# Designing a minibinder against a HEPN domain-containing protein

The target is a HEPN domain-containing protein from Campylobacterota.

Target sequence: MKTGLTLLCTMRGTKGKFCMNKSEIKNSTDMFLYKAIVDLNSAKYLLEAFNEDKIDIDIEKIYFELQQSAEKLLKSILSKHAIIFPKSHDIEQLVDICRLNGIVLTDDIEMLIELSDYAVEGRYSIIHDDLNESEKYIEIIEKLLKHA

Starting binder: SLREIADSMSDDETAEAQRAFQEANRRKEEGEEVAEAVEEITSPLALRVGRAAAEVVESGDLDAFEEIHDILYN

The two are predicted to dock like this:
């Protein structure tokens, strides 16, 4: 439907930030999308504050927020197409379900698969030791947001 | 609690409840009877969760909607 039509242009003066009013949530697709946007904006805010030396933070926290955003965005897409999916934090599995159901995703979506390692469930893996790839993942997520 | 019931459900039972939730949302948007969204549920556990979800959808209570969404998809 029109879920997300206002996301890219919802607020003048927003610094390239996706926005969605919580009061506009009407279904599961909207809820997933809203939460995906919140997580993306959290990652961008943390990254900006870290780059400006305003905070000291574990860089894995930024990648965790990006993983959460990508996961919820894929779930929003699946929900939009009325596709049932398992309770999963695995981005590769969610991408596979999209493709098995004929959903066309953006060209670079498979690069997000590396983010699955940041969906910690009692274990932790350090894959990235710098922020060079964080902006790449942000761009991929934003491209998918525009496509959705 | 409803969360405990949902956590005990199989993948198939969870899918039934999720489908009913999606159907409830569709019915509300189209002006159809939301309570009928649970008519195809076969599992007693899924039915309890699905009925609760449909009631939340009909109510328009956003906080309850967020909670039931978390229960069904978390």
């Amino acid at each position: 439907m029109k879920t997300g039509l206002t996301l890219l242009c919802t607020m003048r003066g927003t610094k390239g930030k996706f926005c969605m009013n919580k009061s506009e949530i009407k279904n599961s697709t909207d809820m997933f999308l809203y939460k995906a946007i919140v997580d993306l904006n959290s990652a961008k805010y943390l990254l900006e504050a870290f780059n400006e030396d305003k905070i000291d933070i574990d860089i894995e926290k930024i990648y965790f927020e990006l993983q959460q955003s990508a996961e919820k965005l894929l779930k929003s897409i699946l929900s939009k197409h009325a596709i049932i999916f398992p309770k999963s934090h695995d981005i590769e599995q969610l991408v596979d379900i999209c493709r098995l159901n004929g959903i066309v995703l953006t060209d670079d979506i498979e690069m997000l698969i590396e983010l699955s390692d940041y969906a910690v469930e009692g274990r932790y893996s350090i894959i990235h030791d710098d922020l060079n790839e964080s902006e790449k993942y942000i761009e991929i997520i934003e491209k998918l947001l525009k496509h959705a | 609690s409803l969360r405990e019931i949902a956590d005990s459900m199989s993948d198939d039972e969870t899918a039934e409840a999720q489908r009913a939730f999606q159907e409830a949302n569709r019915r509300k948007e189209e002006g159809e009877e939301v309570a009928e969204a649970v008519e195809e549920i076969t599992s007693p556990l899924a039915l309890r969760v699905g009925r609760a979800a449909a009631e939340v959808v009909e109510s328009g209570d956003l906080d309850a909607f967020e909670e039931i969404h978390d229960i069904l998809y978390n």

Every structure and binding outcome here is a computational prediction, not a measurement.

## Helix 5 and its surroundings

The first variant combines Arg19→Gln, Asn25→Trp and Leu62→Trp. In the starting binder, these residues touch the target's Ile84, Asn27, and Lys22 and Ile25, respectively. Predictions place the variant far below its parent. Trp62 shifts to the target's Ile25 and Met31, while binder Glu66 loses its salt bridge to Lys22. The tryptophans may be too bulky, but no single mutation can be blamed.

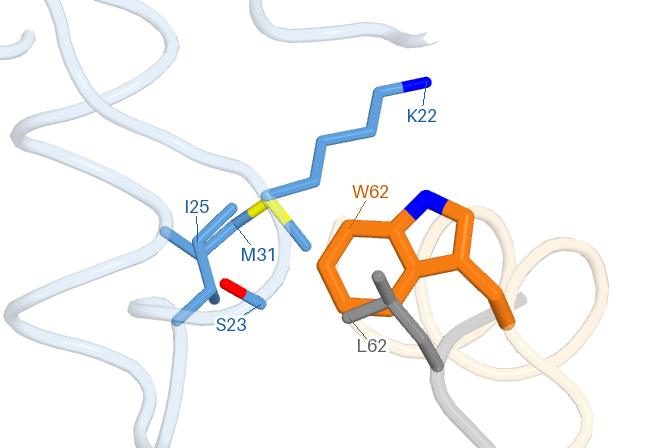
Leu62→Trp beside target Lys22, Ile25 and Met31, with the old side chain gray, the new one orange and the target's residues blue. These views use one predicted model apiece and draw its polar contacts as dashes; only those that persist from model to model count as bonds in the text.

Next come Phe65→Tyr, His69→Ala and Tyr73→Leu. The original trio covers the target's Ile25, Asn27, Ser28, Met31, Phe32 and Phe85, with His69 hydrogen-bonding to Ser28. Modeling suggests a large loss of affinity. No reliable bound arrangement emerges, perhaps because two rings vanish from one helix face.

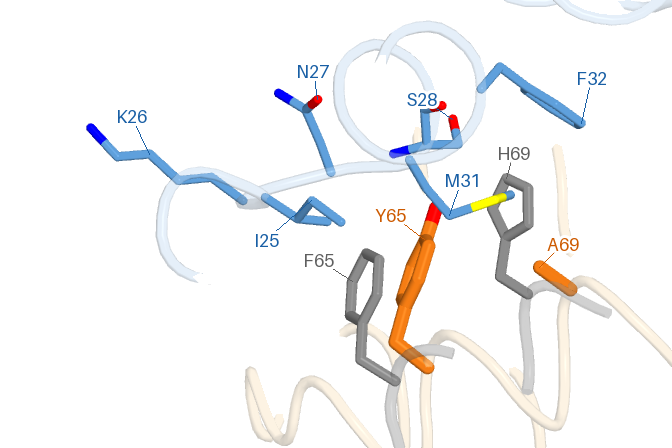
Phe65→Tyr and His69→Ala near target Asn27, Ser28, Met31 and Phe32.

Leu62→Glu, alone, replaces the leucine resting against target Lys22 and Ile25. With this mutation, the complex is expected to be less stable. Glu62 only grazes the target's Ser23 and forms no salt bridge with Lys22, suggesting that this spot prefers a nonpolar side chain.

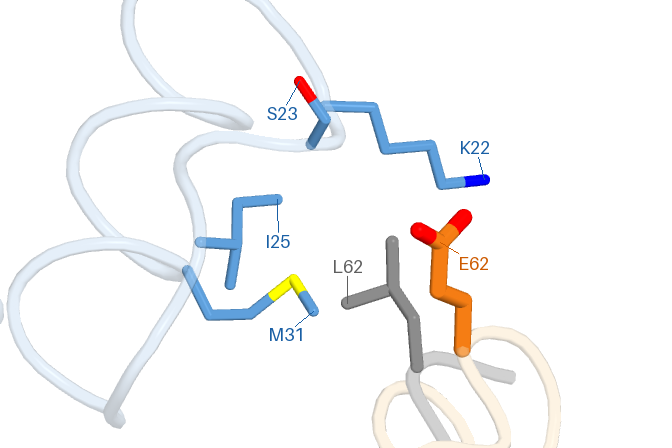
Leu62→Glu with target Lys22, Ser23 and Ile25.

Glu66→Gln neutralizes a residue that touches target Met31 and forms salt bridges with Lys22 and Lys35. The variant falls below the parent in the predictions. Gln66 still lies against Met31 and Lys35, but both bridges are gone. Binder Asp70 pairs with Lys35 instead, apparently without making up the loss.

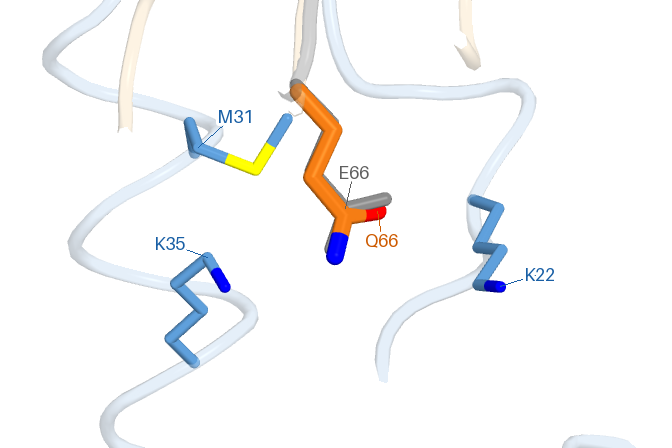
Glu66→Gln with target Lys22, Met31 and Lys35.

Asp7→Trp, His69→Ser and Asn74→Trp arrive together. Asp7 and Asn74 only brush the target's Lys87, while His69 meets Ser28, Met31 and Phe32. Modeled affinity drops sharply, and the binder cannot be placed with confidence. Losing the ring at position 69 could be responsible, as could either tryptophan.

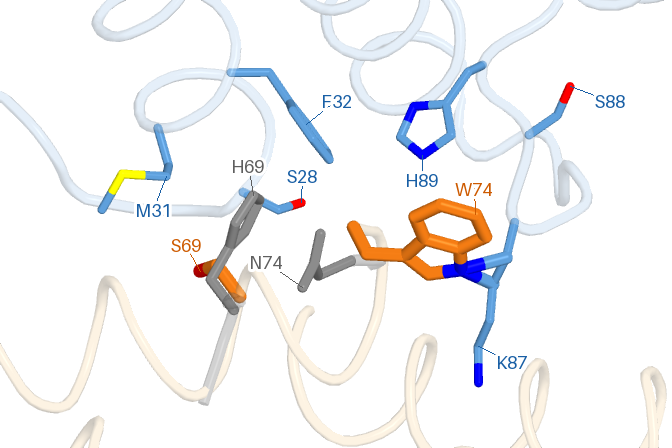
Asn74→Trp and His69→Ser near target Ser28, Phe32 and Lys87.

## Helix 2 and the target's Ile84 loop

Gln22→Met changes a binder residue that skims target Ser79, Ala82, Ile83 and Ile84. The complex is predicted to be more stable. Met22 settles against Ala82 and Ile84, whose hydrocarbon surfaces probably suit a flexible, nonpolar chain better than an amide. This variant becomes the parent.

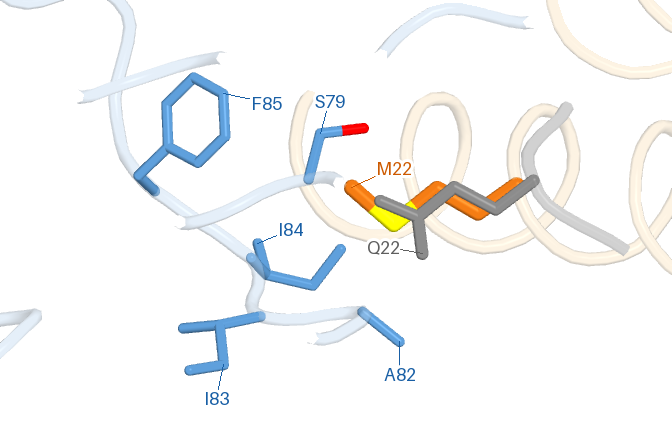
Gln22→Met with target Ser79, Ala82, Ile83 and Ile84.

Ala15→Leu enlarges a side chain that only just reaches target Ile84. Predictions put it below the parent. Leu15 makes fuller contact with Ile84, so the contacts do not explain the decline.

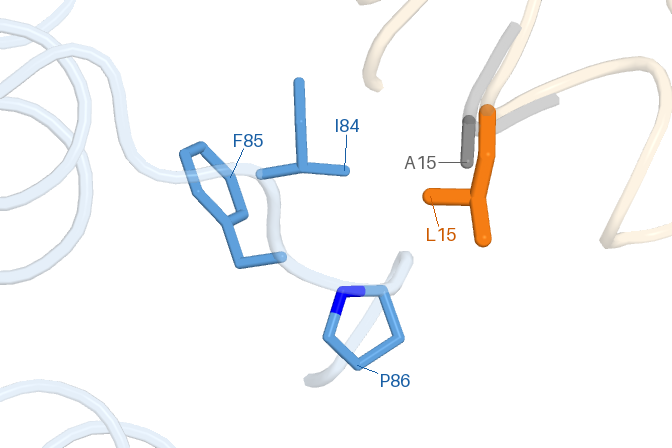
Ala15→Leu with target Ile84, Phe85 and Pro86.

## The target's lysines

Glu66→Thr returns to the binder glutamate that bridges target Lys22 and Lys35. Modeling suggests that the binder loses affinity. Thr66 keeps only the Met31 contact, probably because it has neither the charge nor the reach to engage the lysines.

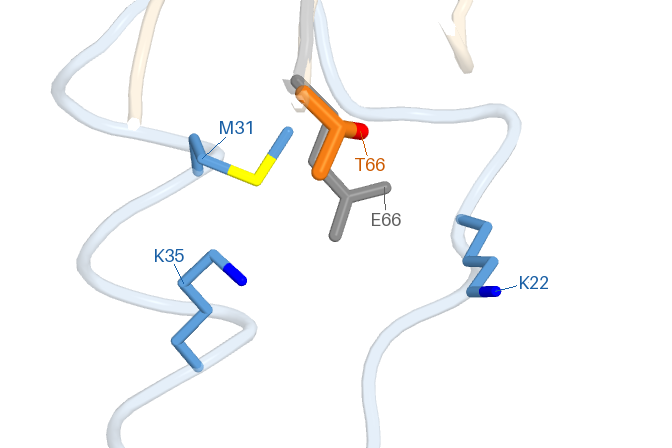
Glu66→Thr with target Lys22, Met31 and Lys35.

Glu66→Gly removes that same side chain entirely. The computed complex is less stable. Gly66 hardly meets target Met31, and binder His69 loses its hydrogen bond to Ser28. Glycine can also loosen a helix, but the missing negative charge is the likeliest common cause across glutamine, threonine and glycine.

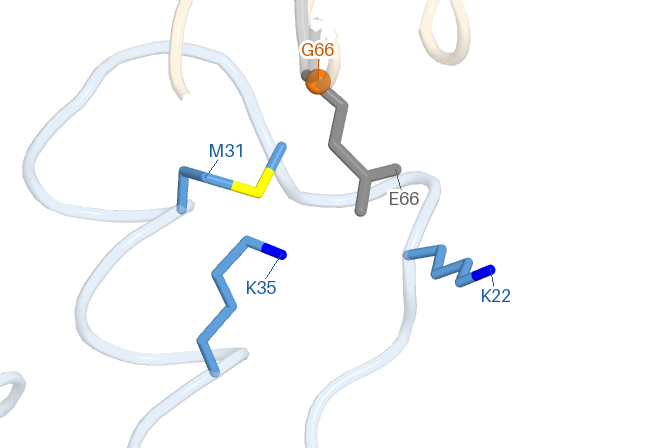
Glu66→Gly with target Lys22, Met31 and Lys35.

Ala6→Trp, in helix 1, replaces an alanine in glancing contact with target Lys87. The variant is predicted to fall far below the parent. Trp6 lies along Lys87 and binder Asp70 gains a salt bridge to Lys35, neither of which accounts for the drop. The large ring might disturb the binder's own fold.

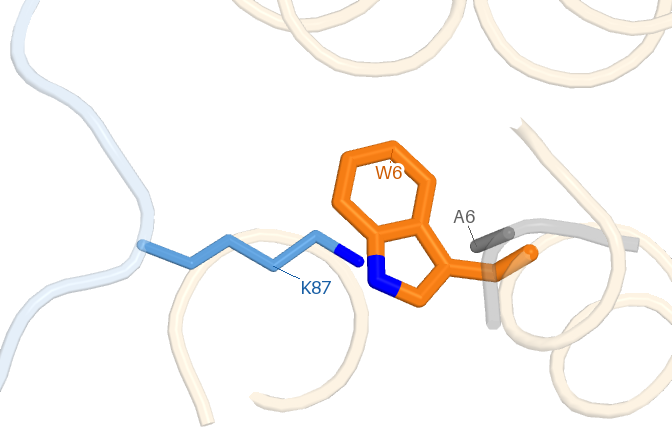
Ala6→Trp with target Lys87.

## The surface around the target's Ser28

His69→Phe swaps out the ring that hydrogen-bonds to target Ser28 and touches Met31 and Phe32. The modeled binder gains affinity. Phe69 gives up the hydrogen bond but keeps all three neighbors and adds Lys35, while binder Phe21 reaches Ser28 and Met22 reaches Ser79. A nonpolar ring seems worth more than that bond beside a methionine and a phenylalanine. Phe69 joins Met22 in the parent.

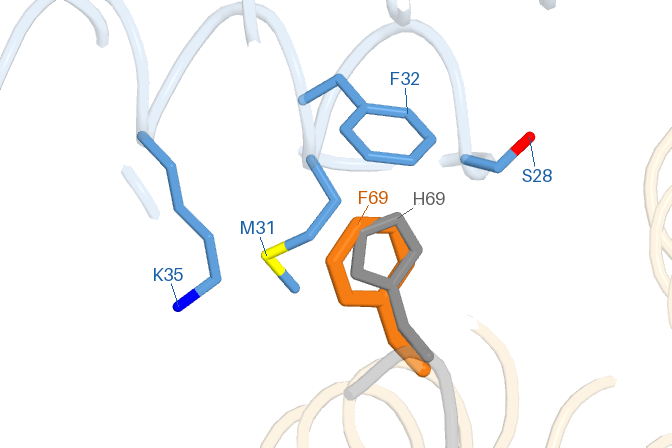
His69→Phe with target Ser28, Met31, Phe32 and Lys35.

Asn25→Glu comes with Glu39→Leu and Ile41→Thr. Binder Asn25 touches target Asn27, while the other two sit in a loop with no consistent target contact. The complex is expected to be more stable. Glu25 keeps Asn27 and hydrogen-bonds to both the side chain and backbone of Ser28, although the new Phe21 and Met22 contacts lapse. Leu39 and Thr41 still make no steady contact. Glu25 is a plausible contributor, but it is never tested alone, and all three mutations carry forward.

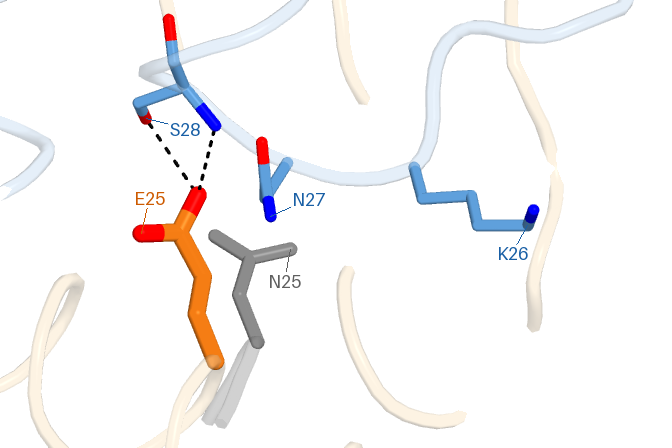
Asn25→Glu with target Lys26, Asn27 and Ser28.

The next variant makes Glu25→Tyr, Phe69→Ile and Tyr73→Asn. In the parent, Glu25 bonds to target Ser28, Phe69 spans Ser28, Met31, Phe32 and Lys35, and Tyr73 touches Phe32 and Phe85. Predictions place it far below the parent. Tyr25 loses the Ser28 hydrogen bonds, Ile69 misses Lys35, and binder Glu66 separates from Lys22. Asn73 keeps its neighbors and bonds through its backbone to target Lys75. The losses presumably outweigh such gains, though their shares cannot be separated.

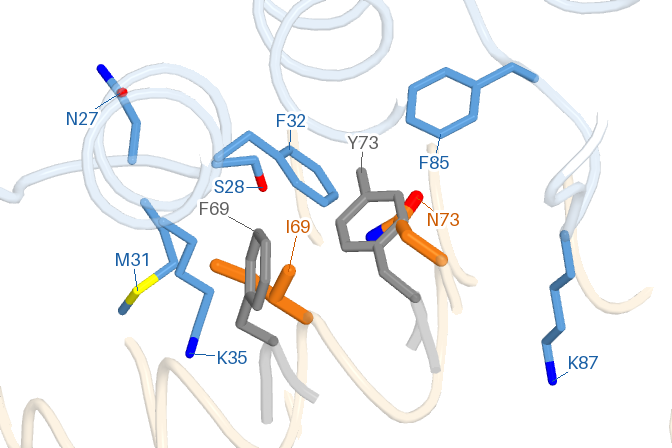
Phe69→Ile and Tyr73→Asn with target Met31, Phe32, Lys35 and Phe85.

## Along helix 5

Phe65→Ile replaces a ring lying across target Asn27, Ser28 and Met31. Modeling suggests a steep loss of affinity. Ile65 retains just a faint contact with Met31. It is still hydrophobic, so the likely problem is shape: a shorter, branched chain cannot cover the same surface.

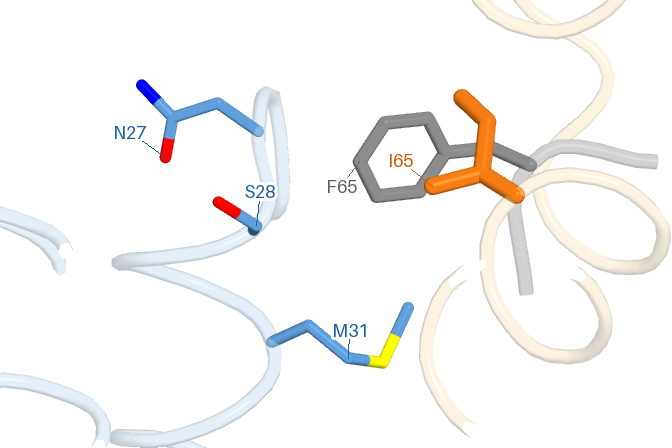
Phe65→Ile with target Asn27, Ser28 and Met31.

Phe65→Val puts a still smaller residue in place of that ring. The complex is predicted to be much less stable. Val65 touches only target Ser28, binder Leu62 and Glu66 both lose Lys22, and Phe69 loses Met31. Phe65 may therefore help seat the whole helix.

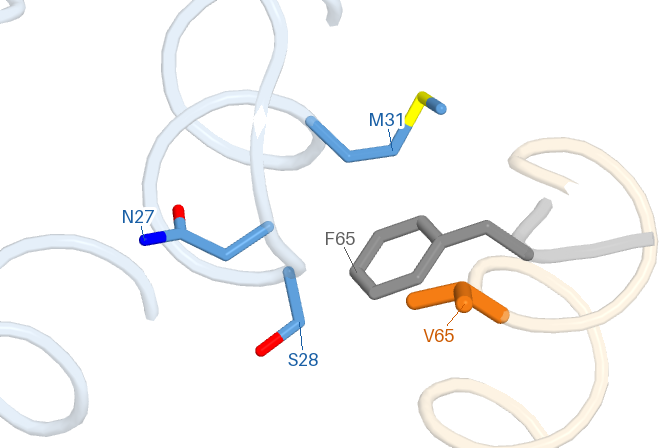
Phe65→Val with target Asn27, Ser28 and Met31.

Leu72→Met alters a binder residue that scarcely reaches target Lys87. The variant is predicted to be about level with the parent, which stays unchanged. Met72 is equally peripheral, which probably explains the lack of effect.

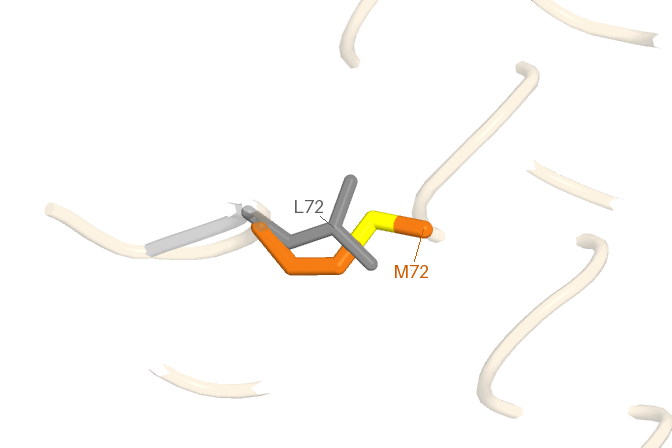
Leu72→Met, with no target residue close enough to be drawn.

## What this target wants

The best design carries Gln22→Met, Asn25→Glu, Glu39→Leu, Ile41→Thr and His69→Phe. It is predicted to bind far better than the starting design, with a confidently modeled interface.

Final binder: SLREIADSMSDDETAEAQRAFMEAERRKEEGEEVAEAVLETTSPLALRVGRAAAEVVESGDLDAFEEIFDILYN

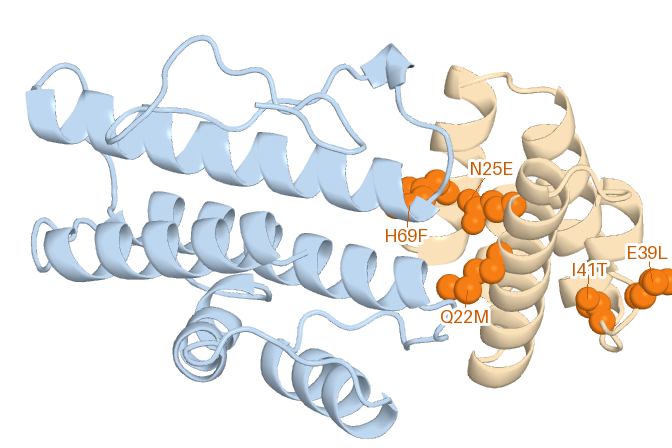
The final complex, with the target pale blue, the binder pale orange and side chains that differ from the start as orange spheres.

On binder helix 5, the predictions favor aromatic rings at positions 65 and 69, together covering the target's Asn27, Ser28, Met31 and Phe32. They favor leucine at 62, against target Lys22 and Ile25, and a negative charge at 66, between Lys22 and Lys35. Binder Tyr73 touches Phe32 and Phe85, and Ile71's backbone bonds to Lys87, though neither is tested alone.

On helix 2, they favor a flexible, nonpolar residue at 22 against target Ala82 and Ile84, with binder Arg19 also touching Ile84. More tentatively, they favor a hydrogen-bond acceptor at 25 for target Ser28.

The predictions argue against shrinking Phe65, neutralizing Glu66, putting glutamate at 62, or adding bulk at 6 and 15, where extra contact comes with weaker modeled binding.